# Antibody Fv changes against a DUF4065 domain-containing protein

A mostly helical surface that mixes basic, acidic and hydrophobic side chains poses an awkward problem: a binder must cover the greasy patches without stranding the charges between them. The target here was a DUF4065 domain-containing protein from Thermoprotei, possibly a single domain of it. All structures and binding outcomes below came from computation, not experiment.

Target sequence: MSLISLEKLIGYIVSRLGCVHPYRVSRILMLISWRFKEVYNKDLVCFTVEGFEAGYYIPEVSDVIKEGVKKDSCYKRDEVRRCAYYTCGSVDIEDVSIKKIVDSVIEQTKDLGDTDLNRLVIKDPRYNDVLKRKNICT

Starting Fv: VH: DVHLQESGPGLVKPSQSLSLTCYVTGYSITRILELTWIRQFPGNKLEWMGYIYYEGYINYNPSLKNRISITRDTSKNQFFLKLNSVTAEDTASYYCAAEFIIKGSYETYWGQGTTLTVSS VL: QIVLTQSPAIMSASPGEKVTLTCSASSTPNLQLLYWYQQKPGSSPKLWIYSASNLASGVPARFSGSGSGTSYSLTISSLEAEDGASYFCHQDQAPLLTFGGGTKLEIK

Predicted structure:
Amino acid sequence: MSLISLEKLIGYIVSRLGCVHPYRVSRILMLISWRFKEVYNKDLVCFTVEGFEAGYYIPEVSDVIKEGVKKDSCYKRDEVRRCAYYTCGSVDIEDVSIKKIVDSVIEQTKDLGDTDLNRLVIKDPRYNDVLKRKNICT
Amino acid sequence: DVHLQESGPGLVKPSQSLSLTCYVTGYSITRILELTWIRQFPGNKLEWMGYIYYEGYINYNPSLKNRISITRDTSKNQFFLKLNSVTAEDTASYYCAAEFIIKGSYETYWGQGTTLTVSS
Amino acid sequence: QIVLTQSPAIMSASPGEKVTLTCSASSTPNLQLLYWYQQKPGSSPKLWIYSASNLASGVPARFSGSGSGTSYSLTISSLEAEDGASYFCHQDQAPLLTFGGGTKLEIK
């Protein structure tokens, strides 16, 4: 069972990162999920994973951002940069334990380019299990 | 069975270039996650030189960046190291290595190494 | 970037003894990309432990890895004669991958 809505968590990540592609959001989300499980032995959020040995996609991330842009609801797309940004001010994560994990992952990854970030995720042994299951906690 | 084997000249003169080939058998290098060159100096110190990532992205050790080139030829199932302007400090055993995931298993294979001496 | 320090460079122990090898990092590496390699004379290095604590395929259960932050260890619970080798820690985090200087474990 999810301890925070995936929609809220995605919004928080995008609001912190600025204009960002779903590719990057999906990697940060995976790292957050793994880190939370390490620390609290609980699943923070659940999502679908579609991919292969060298890369993956989280449909829910794209769906949340795409629908938000389409409905002009908290998301706007920069067509030149091909990224999306959050337009509804700050997102509040009330649970301090969750917020600390999320902020730590964002801080630790801020200087990694998208390719290096993907490499970090796909070389983690846990990625093999995710590929076989095609999900986190579903 | 995946097998890697390095091949090179054994001896190179200072200021010249060294060129090494990694021959890969038992697996297509187009399916390998990462292809890496590593060297080991006299005294056993290991140094990462650079890699080619699955998508063709190349990352070099900054200390070598101005004189190293790593390339691959997928039709020959080989990849290559070129190091320009060598000195005696480049004398080492050179290894190629491959990293990949086969059926959910993390696999790393190293060649047996080839010694390269830089001497007048 | 991340400098890995292994001390001592040479260590001796007798069969049956518990042996702990250490690796110190100049800054915290990504745990999942912290590896140990075993190398015997005349052979290439072999992956021994990955992600700080996971045994590579074929590695005997007497080996274990542990650590967090800047301090990591490889432990052999009861030394066997065949364990004599050099052991290297490695951090595989882009953009600069580094190795420790190694510890040569000699069997008395």
């Amino acid at each position: 069972m999810s301890l925070i809505s995936l929609e809220k968590l995605i919004g928080y990540i995008v609001s912190r990162l600025g204009c960002v592609h779903p590719y990057r959001v999906s990697r940060i989300l995976m790292l957050i999920s793994w880190r939370f499980k390490e620390v609290y032995n609980k699943d923070l959020v659940c999502f679908t994973v579609e991919g292969f040995e060298a890369g993956y996609y989280i449909p829910e991330v794209s769906d949340v951002i795409k629908e938000g842009v389409k409905k002009d609801s908290c998301y706007k797309r920069d067509e030149v940069r091909r990224c999306a940004y959050y337009t509804c001010g700050s997102v509040d994560i009330e649970d301090v334990s969750i917020k600390k994990i999320v902020d730590s992952v964002i801080e630790q990854t801020k200087d990694l380019g998208d390719t290096d970030l993907n490499r970090l995720v796909i070389k983690d042994p846990r990625y093999n299990d995710v590929l076989k299951r095609k999900n986190i906690c579903t | 069975d995946v097998h890697l084997q390095e091949s090179g000249p054994g001896l190179v003169k200072p200021s010249q270039s060294l060129s090494l080939t990694c021959y890969v058998t038992g697996y297509s290098i187009t399916r390998i996650l990462e292809l890496t060159w590593i060297r080991q100096f006299p005294g056993n110190k290991l140094e990462w030189m650079g890699y080619i990532y699955y998508e063709g992205y190349i990352n070099y050790n900054p200390s070598l960046k101005n004189r190293i080139s790593i390339t691959r030829d997928t039709s020959k199932n080989q990849f290559f190291l070129k190091l320009n302007s060598v000195t005696a400090e480049d004398t080492a055993s050179y290894y190629c290595a491959a990293e990949f995931i086969i059926k959910g298993s993390y696999e790393t294979y190293w060649g047996q190494g080839t010694t390269l001496t830089v001497s007048s | 970037q991340i400098v890995l320090t292994q001390s001592p460079a040479i260590m001796s122990a007798s069969p049956g003894e518990k042996v702990t090898l250490t690796c110190s990092a100049s800054s915290t590496p990504n745990l999942q990309l912290l590896y140990w390699y075993q190398q015997k004379p005349g052979s290439s290095p072999k992956l021994w432990i990955y992600s700080a604590s996971n045994l590579a395929s074929g590695v005997p259960a007497r080996f274990s890895g542990s650590g967090s932050g800047t301090s990591y260890s490889l432990t052999i619970s009861s030394l066997e004669a065949e364990d004599g080798a050099s052991y290297f820690c490695h951090q595989d985090q882009a953009p600069l991958l580094t190795f420790g200087g190694g510890t040569k474990l000699e069997i008395k």

H: and L: mark the binder's heavy and light chains, each numbered sequentially; unprefixed residues belong to the target. Each candidate was made from, and compared with, the best design so far, called the parent.

In the starting model, H:Glu34 and L:Asp92 formed salt bridges with Arg119 and Lys123, and H:Glu99 also paired with Lys123. Tyrosines of CDR-H2 lay alongside.

## H:p.Phe100Ala/L:p.Asn30His/L:p.Ala52Thr

Once these changes were made, the binder was predicted to grip far more loosely than the parent. Only L:Asn30, in CDR-L1, had held a steady contact, with Leu120. The candidate could not be placed reliably, leaving the cause unresolved, though removing a phenylalanine ring may have unsettled CDR-H3.

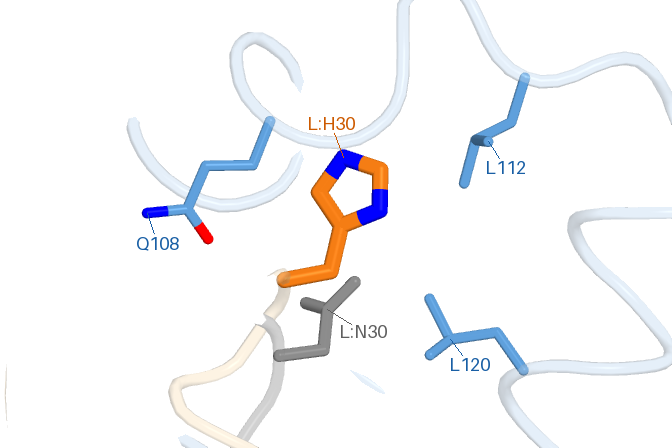
L:p.Asn30His overlaid on the parent's pose near Gln108, Leu112 and Leu120, with the old side chain gray, the new one orange and target residues blue. The close-ups each come from a single predicted structure, whose polar contacts are dashed; a bond that most other predictions lack is treated as absent in the text.

## H:p.Glu34Phe/H:p.Tyr53Glu/L:p.Asn54Ser

This candidate showed a large loss of predicted affinity, and its binding position was uncertain. H:Glu34 had paired with Arg119 and Lys123, which phenylalanine cannot do. H:Tyr53 had covered Thr115, Arg119 and Ile122 and hydrogen-bonded to Asn118, while L:Asn54 had only grazed Pro125. Either heavy-chain change could plausibly have hurt.

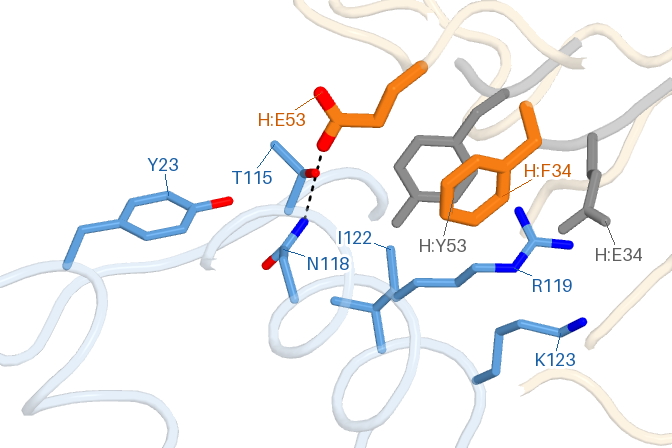
H:p.Glu34Phe and H:p.Tyr53Glu near Thr115, Asn118, Arg119, Ile122 and Lys123.

## H:p.Tyr106Ile

This CDR-H3 change left the modelled hold about as it was. Isoleucine settled against Lys123, which tyrosine had only brushed, and H:Tyr57 gained a hydrogen bond to Asp116. However, H:Glu34 lost its salt bridge to Lys123, H:Tyr53 left Ile122, and the H:Gly104 backbone released Asn128. Gains and losses apparently cancelled, and the parent stayed.

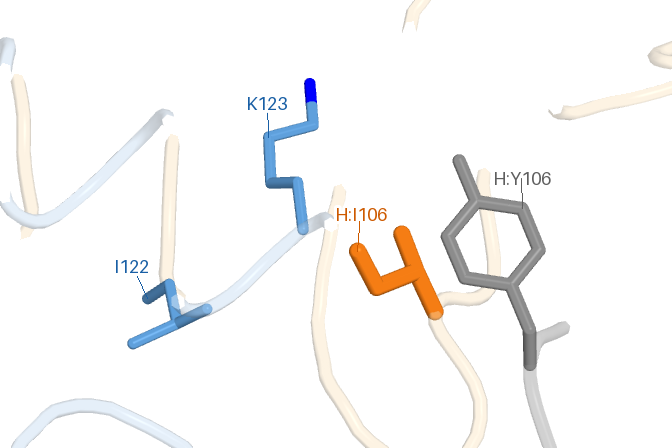
H:p.Tyr106Ile beside Ile122 and Lys123.

## H:p.Tyr106Gln

With glutamine at the same position, the binder was predicted to grip more tightly, and it became the parent. Glutamine made only glancing contact with Lys123 and Asn128, while the H:Gly104–Asn128 bond and the L:Ser51–Pro125 contact disappeared. A flexible amide may suit this polar edge, but the contacts did not explain the gain.

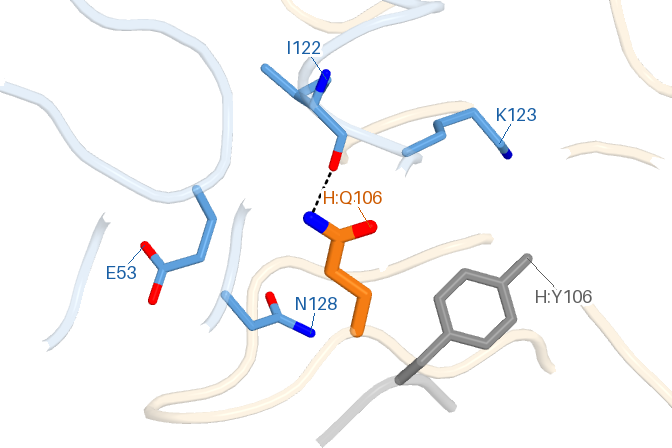
H:p.Tyr106Gln near Ile122, Lys123 and Asn128.

## L:p.Leu96Pro

This CDR-L3 change brought a large gain in predicted affinity and was carried forward. Neither side chain touched the target steadily. Elsewhere, H:Tyr51 gained a hydrogen bond to Asp116, L:Pro29 met Gln108, and L:Asn30 moved from Leu120 to Arg35; the H:Leu33–Ala54 and L:Gln32–Asp124 contacts lapsed. Proline restricts the backbone, so it may have shaped the loop in a way that reseated the Fv.

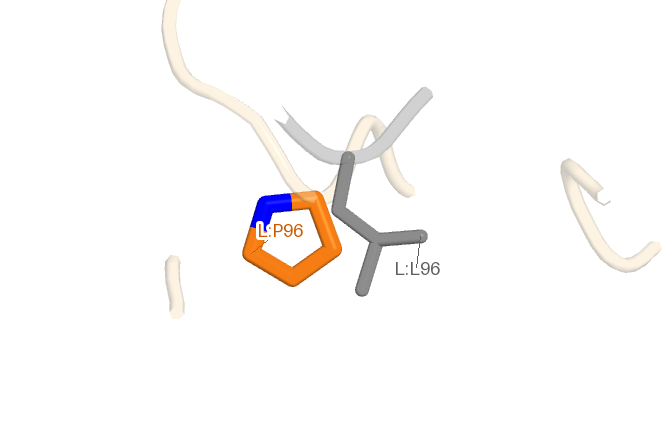
L:p.Leu96Pro, with no target residue near enough to draw.

## L:p.Gln93Arg

This change left the computed hold far looser, with no dependable binding geometry. L:Gln93 had rested on Leu120, next in sequence to the salt-bridging L:Asp92. A longer, positive side chain probably fitted poorly so near Arg119 and Lys123.

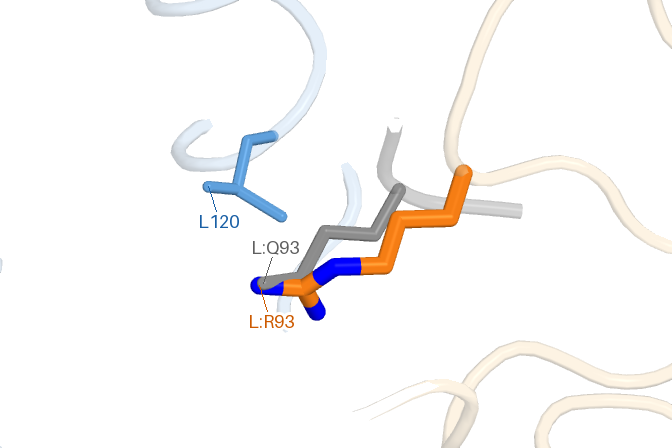
L:p.Gln93Arg beside Leu120.

## H:p.Tyr54Phe

Once this CDR-H2 change was made, the predicted grip was about as tight as the parent's. Both rings lay against Ala54, suggesting that the hydroxyl added little at this nonpolar contact. The parent was retained.

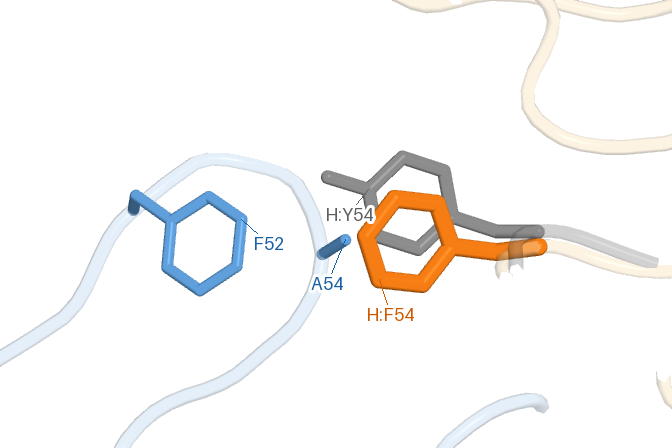
H:p.Tyr54Phe near Phe52 and Ala54.

## H:p.Tyr51Val/H:p.Tyr53Glu/L:p.Ser51Pro

Predicted affinity fell steeply for this candidate, whose placement was unreliable. Both tyrosines had lain against Arg119, with H:Tyr51 also bonding to Asp116 and H:Tyr53 covering Thr115. L:Ser51 had touched Pro125. Losing both rings probably stripped the cover from the arginine, although proline could also have distorted CDR-L2.

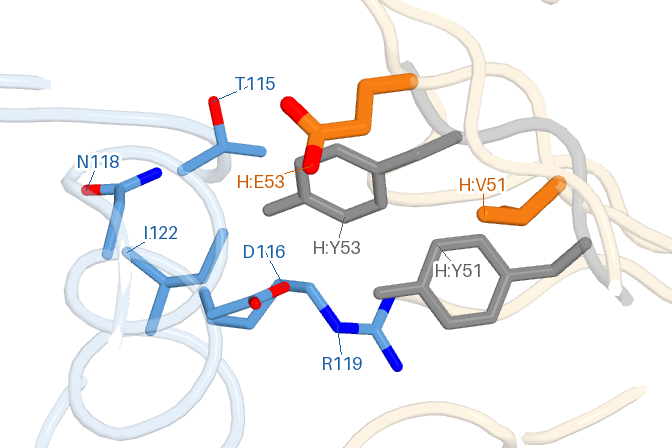
H:p.Tyr51Val and H:p.Tyr53Glu near Thr115, Asp116 and Arg119.

## L:p.Asn30His

Alone, this change left the modelled hold essentially unchanged and was not kept. Histidine leaned on Arg35 as asparagine had, and L:Pro29 additionally reached Glu107. The position appeared to accept either polar side chain.

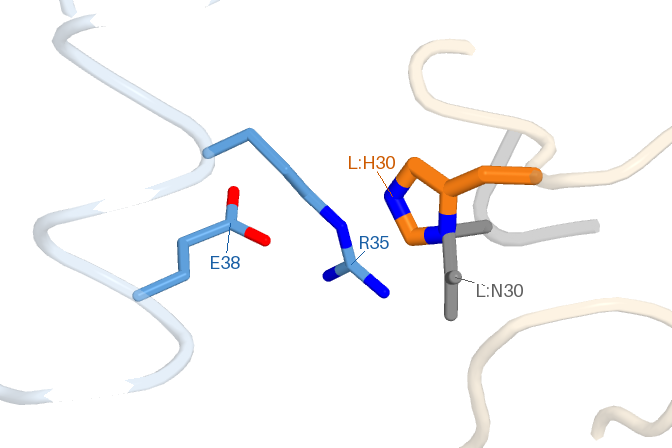
L:p.Asn30His near Arg35 and Glu38.

## H:p.Tyr54Met/L:p.Tyr35Phe/L:p.Ser51Asp

With these changes, the binder was expected to grip far more loosely, and no trustworthy arrangement emerged. The original residues had touched Ala54, Lys123 (faintly) and Pro125, respectively. Aspartate beside a nonpolar proline ring might be costly, but so might the lost aromatic ring or hydroxyl; the effects were inseparable.

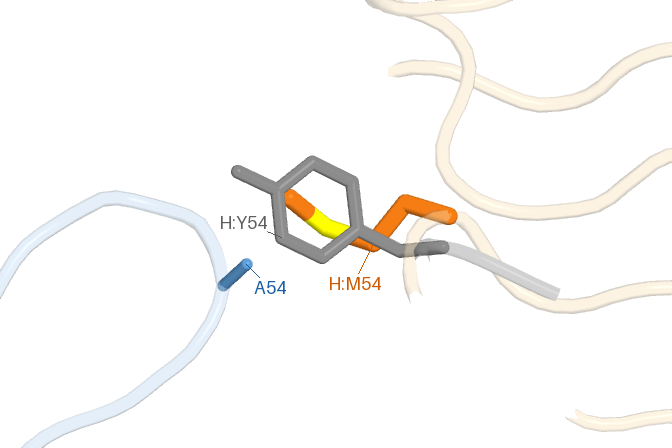
H:p.Tyr54Met overlaid on the parent's pose beside Ala54.

## H:p.Tyr51Asp/H:p.Tyr57Ser/L:p.Pro29Thr

This combination showed a large loss of computed affinity and could not be positioned with confidence. It replaced the residues meeting Asp116 and Arg119 (H:Tyr51), Thr115 (H:Tyr57) and Gln108 (L:Pro29). Short side chains probably could not span the space the tyrosines had filled, and the new aspartate risked repulsion from Asp116.

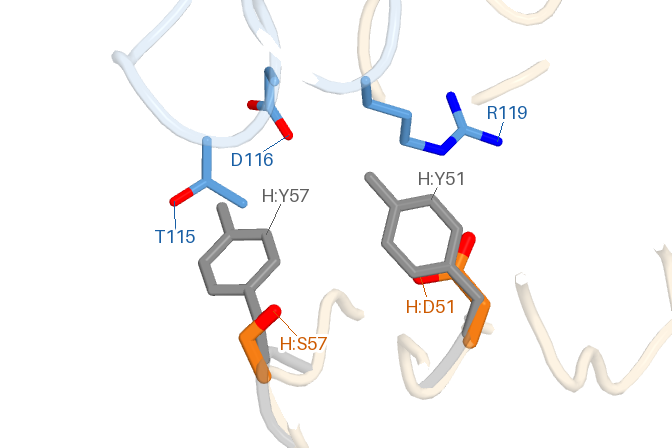
H:p.Tyr51Asp and H:p.Tyr57Ser overlaid on the parent's pose near Thr115, Asp116 and Arg119.

## H:p.Tyr51Pro/H:p.Tyr53Phe/L:p.Ser51Arg

These changes left the predicted hold far looser and the binding mode undefined. Phenylalanine preserved a ring where H:Tyr53 had met Thr115 and Arg119, but proline could not reproduce the H:Tyr51 bond to Asp116, and arginine added bulk where L:Ser51 had met Pro125. Every candidate replacing H:Tyr51 fared badly, though always alongside other changes.

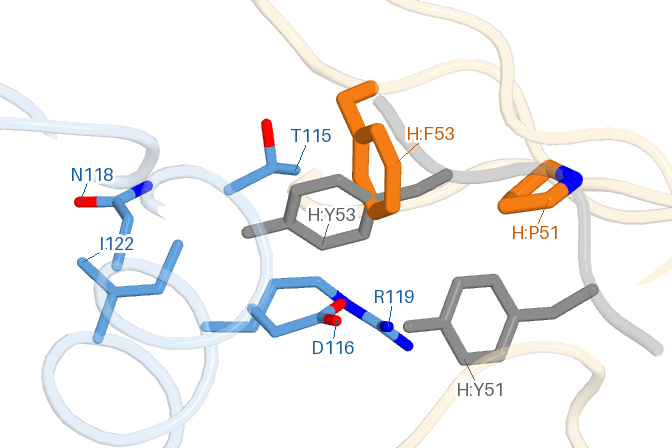
H:p.Tyr51Pro and H:p.Tyr53Phe near Thr115, Asp116 and Arg119.

## H:p.Ile102Arg

Once this CDR-H3 change was made, the predicted grip matched the parent's, which stayed. Isoleucine had made no lasting contact, and arginine merely skimmed Glu53 and Asn128. H:Tyr53 bonded to Asn118 and H:Glu99 lay against Lys123, without net benefit. The new charge was probably too peripheral to matter.

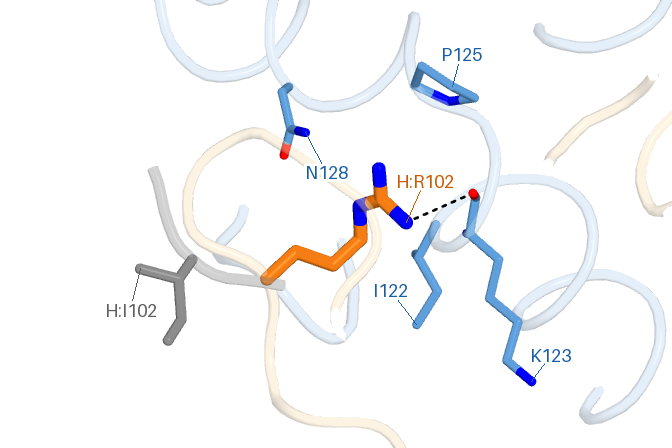
H:p.Ile102Arg near Lys123, Pro125 and Asn128.

## H:p.Tyr54Phe/L:p.Asn30His/L:p.Tyr35Lys

This candidate showed a gain in predicted affinity and became the parent. H:Phe54 and L:His30 preserved the contacts with Ala54 and Arg35. In CDR-L1, L:Lys35 put a positive charge close to Lys123, normally an unfavorable arrangement. H:Asn59 replaced H:Tyr51 in bonding to Asp116, H:Gln106 bonded to the Lys123 backbone, L:Pro29 reached Glu107, and L:Ser51 left Pro125.

The first two changes had each been neutral alone, implicating the lysine or the combination, but the lysine was never tested separately. Nearby binder carboxylates may have tempered its repulsion.

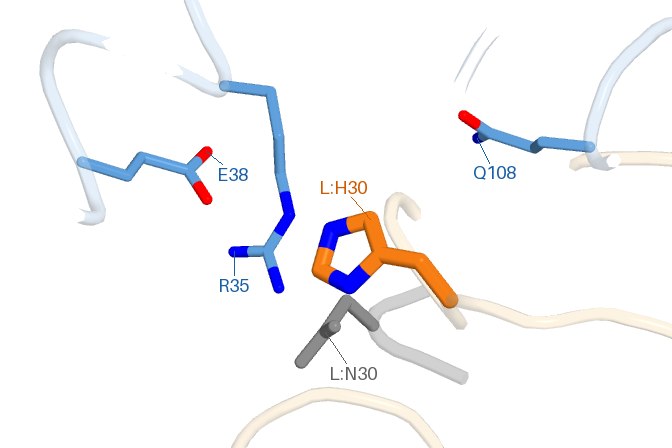
L:p.Asn30His near Arg35, Glu38 and Gln108.

## H:p.Ser105Lys/L:p.Gln32Glu/L:p.Gln93Asn

These changes left the modelled hold looser. L:Gln32 had rested on Leu120 and hydrogen-bonded to Asp124; glutamate instead formed a salt bridge with Arg35. L:Asn93 lay against Leu120, where glutamine had made light, scattered contacts, and H:Lys105 grazed Asn128, where serine had made no steady contact.

The Fv shifted. H:Leu33 traded Lys123 for Ala54 and Ile122, and the bonds from H:Asn59 and H:Gln106 were lost. The new salt bridge apparently could not pay for this rearrangement.

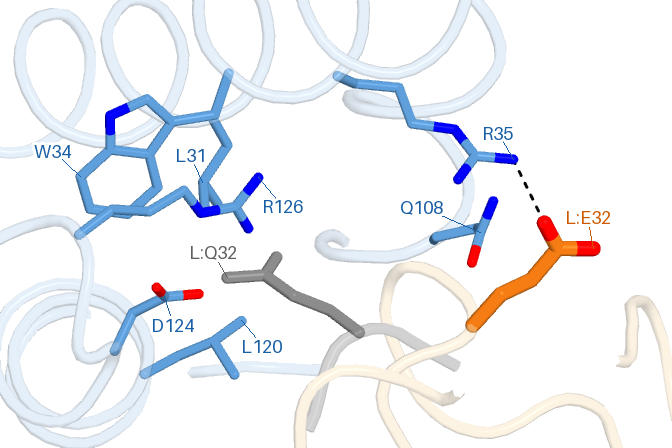
L:p.Gln32Glu near Arg35, Leu120 and Asp124.

## H:p.Tyr57His

With this CDR-H2 change, the binder was predicted to grip about as tightly as the parent, which was retained. The smaller ring still covered Thr115 and apparently sufficed, although H:Gln106 lost its bond to the Lys123 backbone.

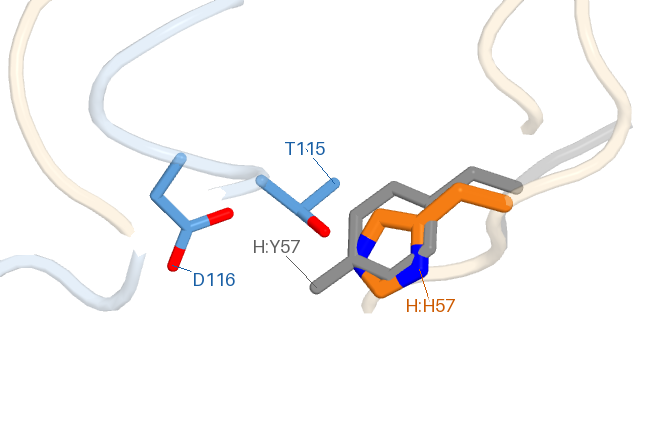
H:p.Tyr57His beside Thr115 and Asp116.

## H:p.Tyr53Glu

Alone, this change brought a loss of predicted affinity. Tyrosine had lain against Arg119 and Lys123, whereas glutamate held no steady contact despite its complementary charge. The H:Asn59–Asp116 bond also went. This position seemed to need a broad surface against those long side chains more than another acid.

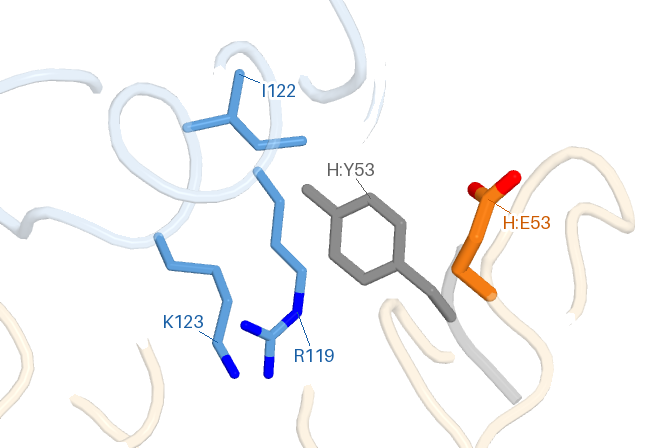
H:p.Tyr53Glu near Arg119, Ile122 and Lys123.

## The resulting design

The best design combined H:p.Tyr54Phe/H:p.Tyr106Gln/L:p.Asn30His/L:p.Tyr35Lys/L:p.Leu96Pro. It was predicted to bind far more tightly than the starting Fv, with a confidently modelled interface.

Final Fv: VH: DVHLQESGPGLVKPSQSLSLTCYVTGYSITRILELTWIRQFPGNKLEWMGYIYFEGYINYNPSLKNRISITRDTSKNQFFLKLNSVTAEDTASYYCAAEFIIKGSQETYWGQGTTLTVSS VL: QIVLTQSPAIMSASPGEKVTLTCSASSTPHLQLLKWYQQKPGSSPKLWIYSASNLASGVPARFSGSGSGTSYSLTISSLEAEDGASYFCHQDQAPPLTFGGGTKLEIK

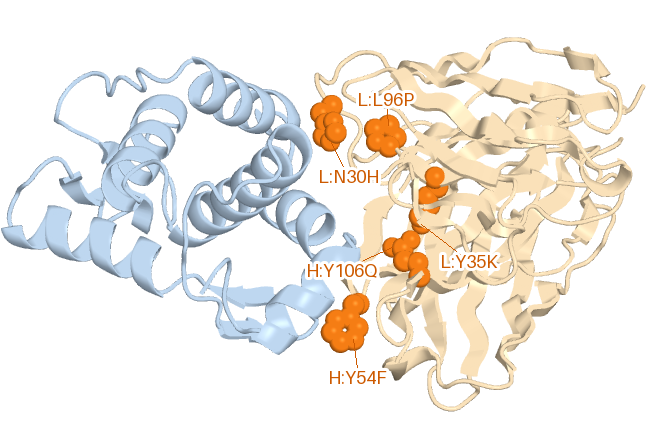
The final complex, with the target pale blue, the binder pale orange and side chains differing from the start as orange spheres.

## What the target wants

The predictions favored meeting Arg119 and Lys123 with both charge and cover: carboxylates at H:34, H:99 and L:92, and tyrosines at H:51 and H:53. Around that core, they favored a hydrogen-bond donor for Asp116 (H:Asn59), rings against Ala54 and Thr115 (H:54 and H:57), and L:Gln32 and L:Leu33 over Leu120 and Asp124. Proline at L:96 and glutamine at H:106 each improved predicted binding alone, apparently indirectly.

The predictions disfavored glutamate at H:53 and arginine at L:93. Replacing H:Glu34, H:Tyr51 or L:Ser51 also looked risky, though only combinations tested them. Extra charges at the rim, including a salt bridge to Arg35, came with no predicted advantage.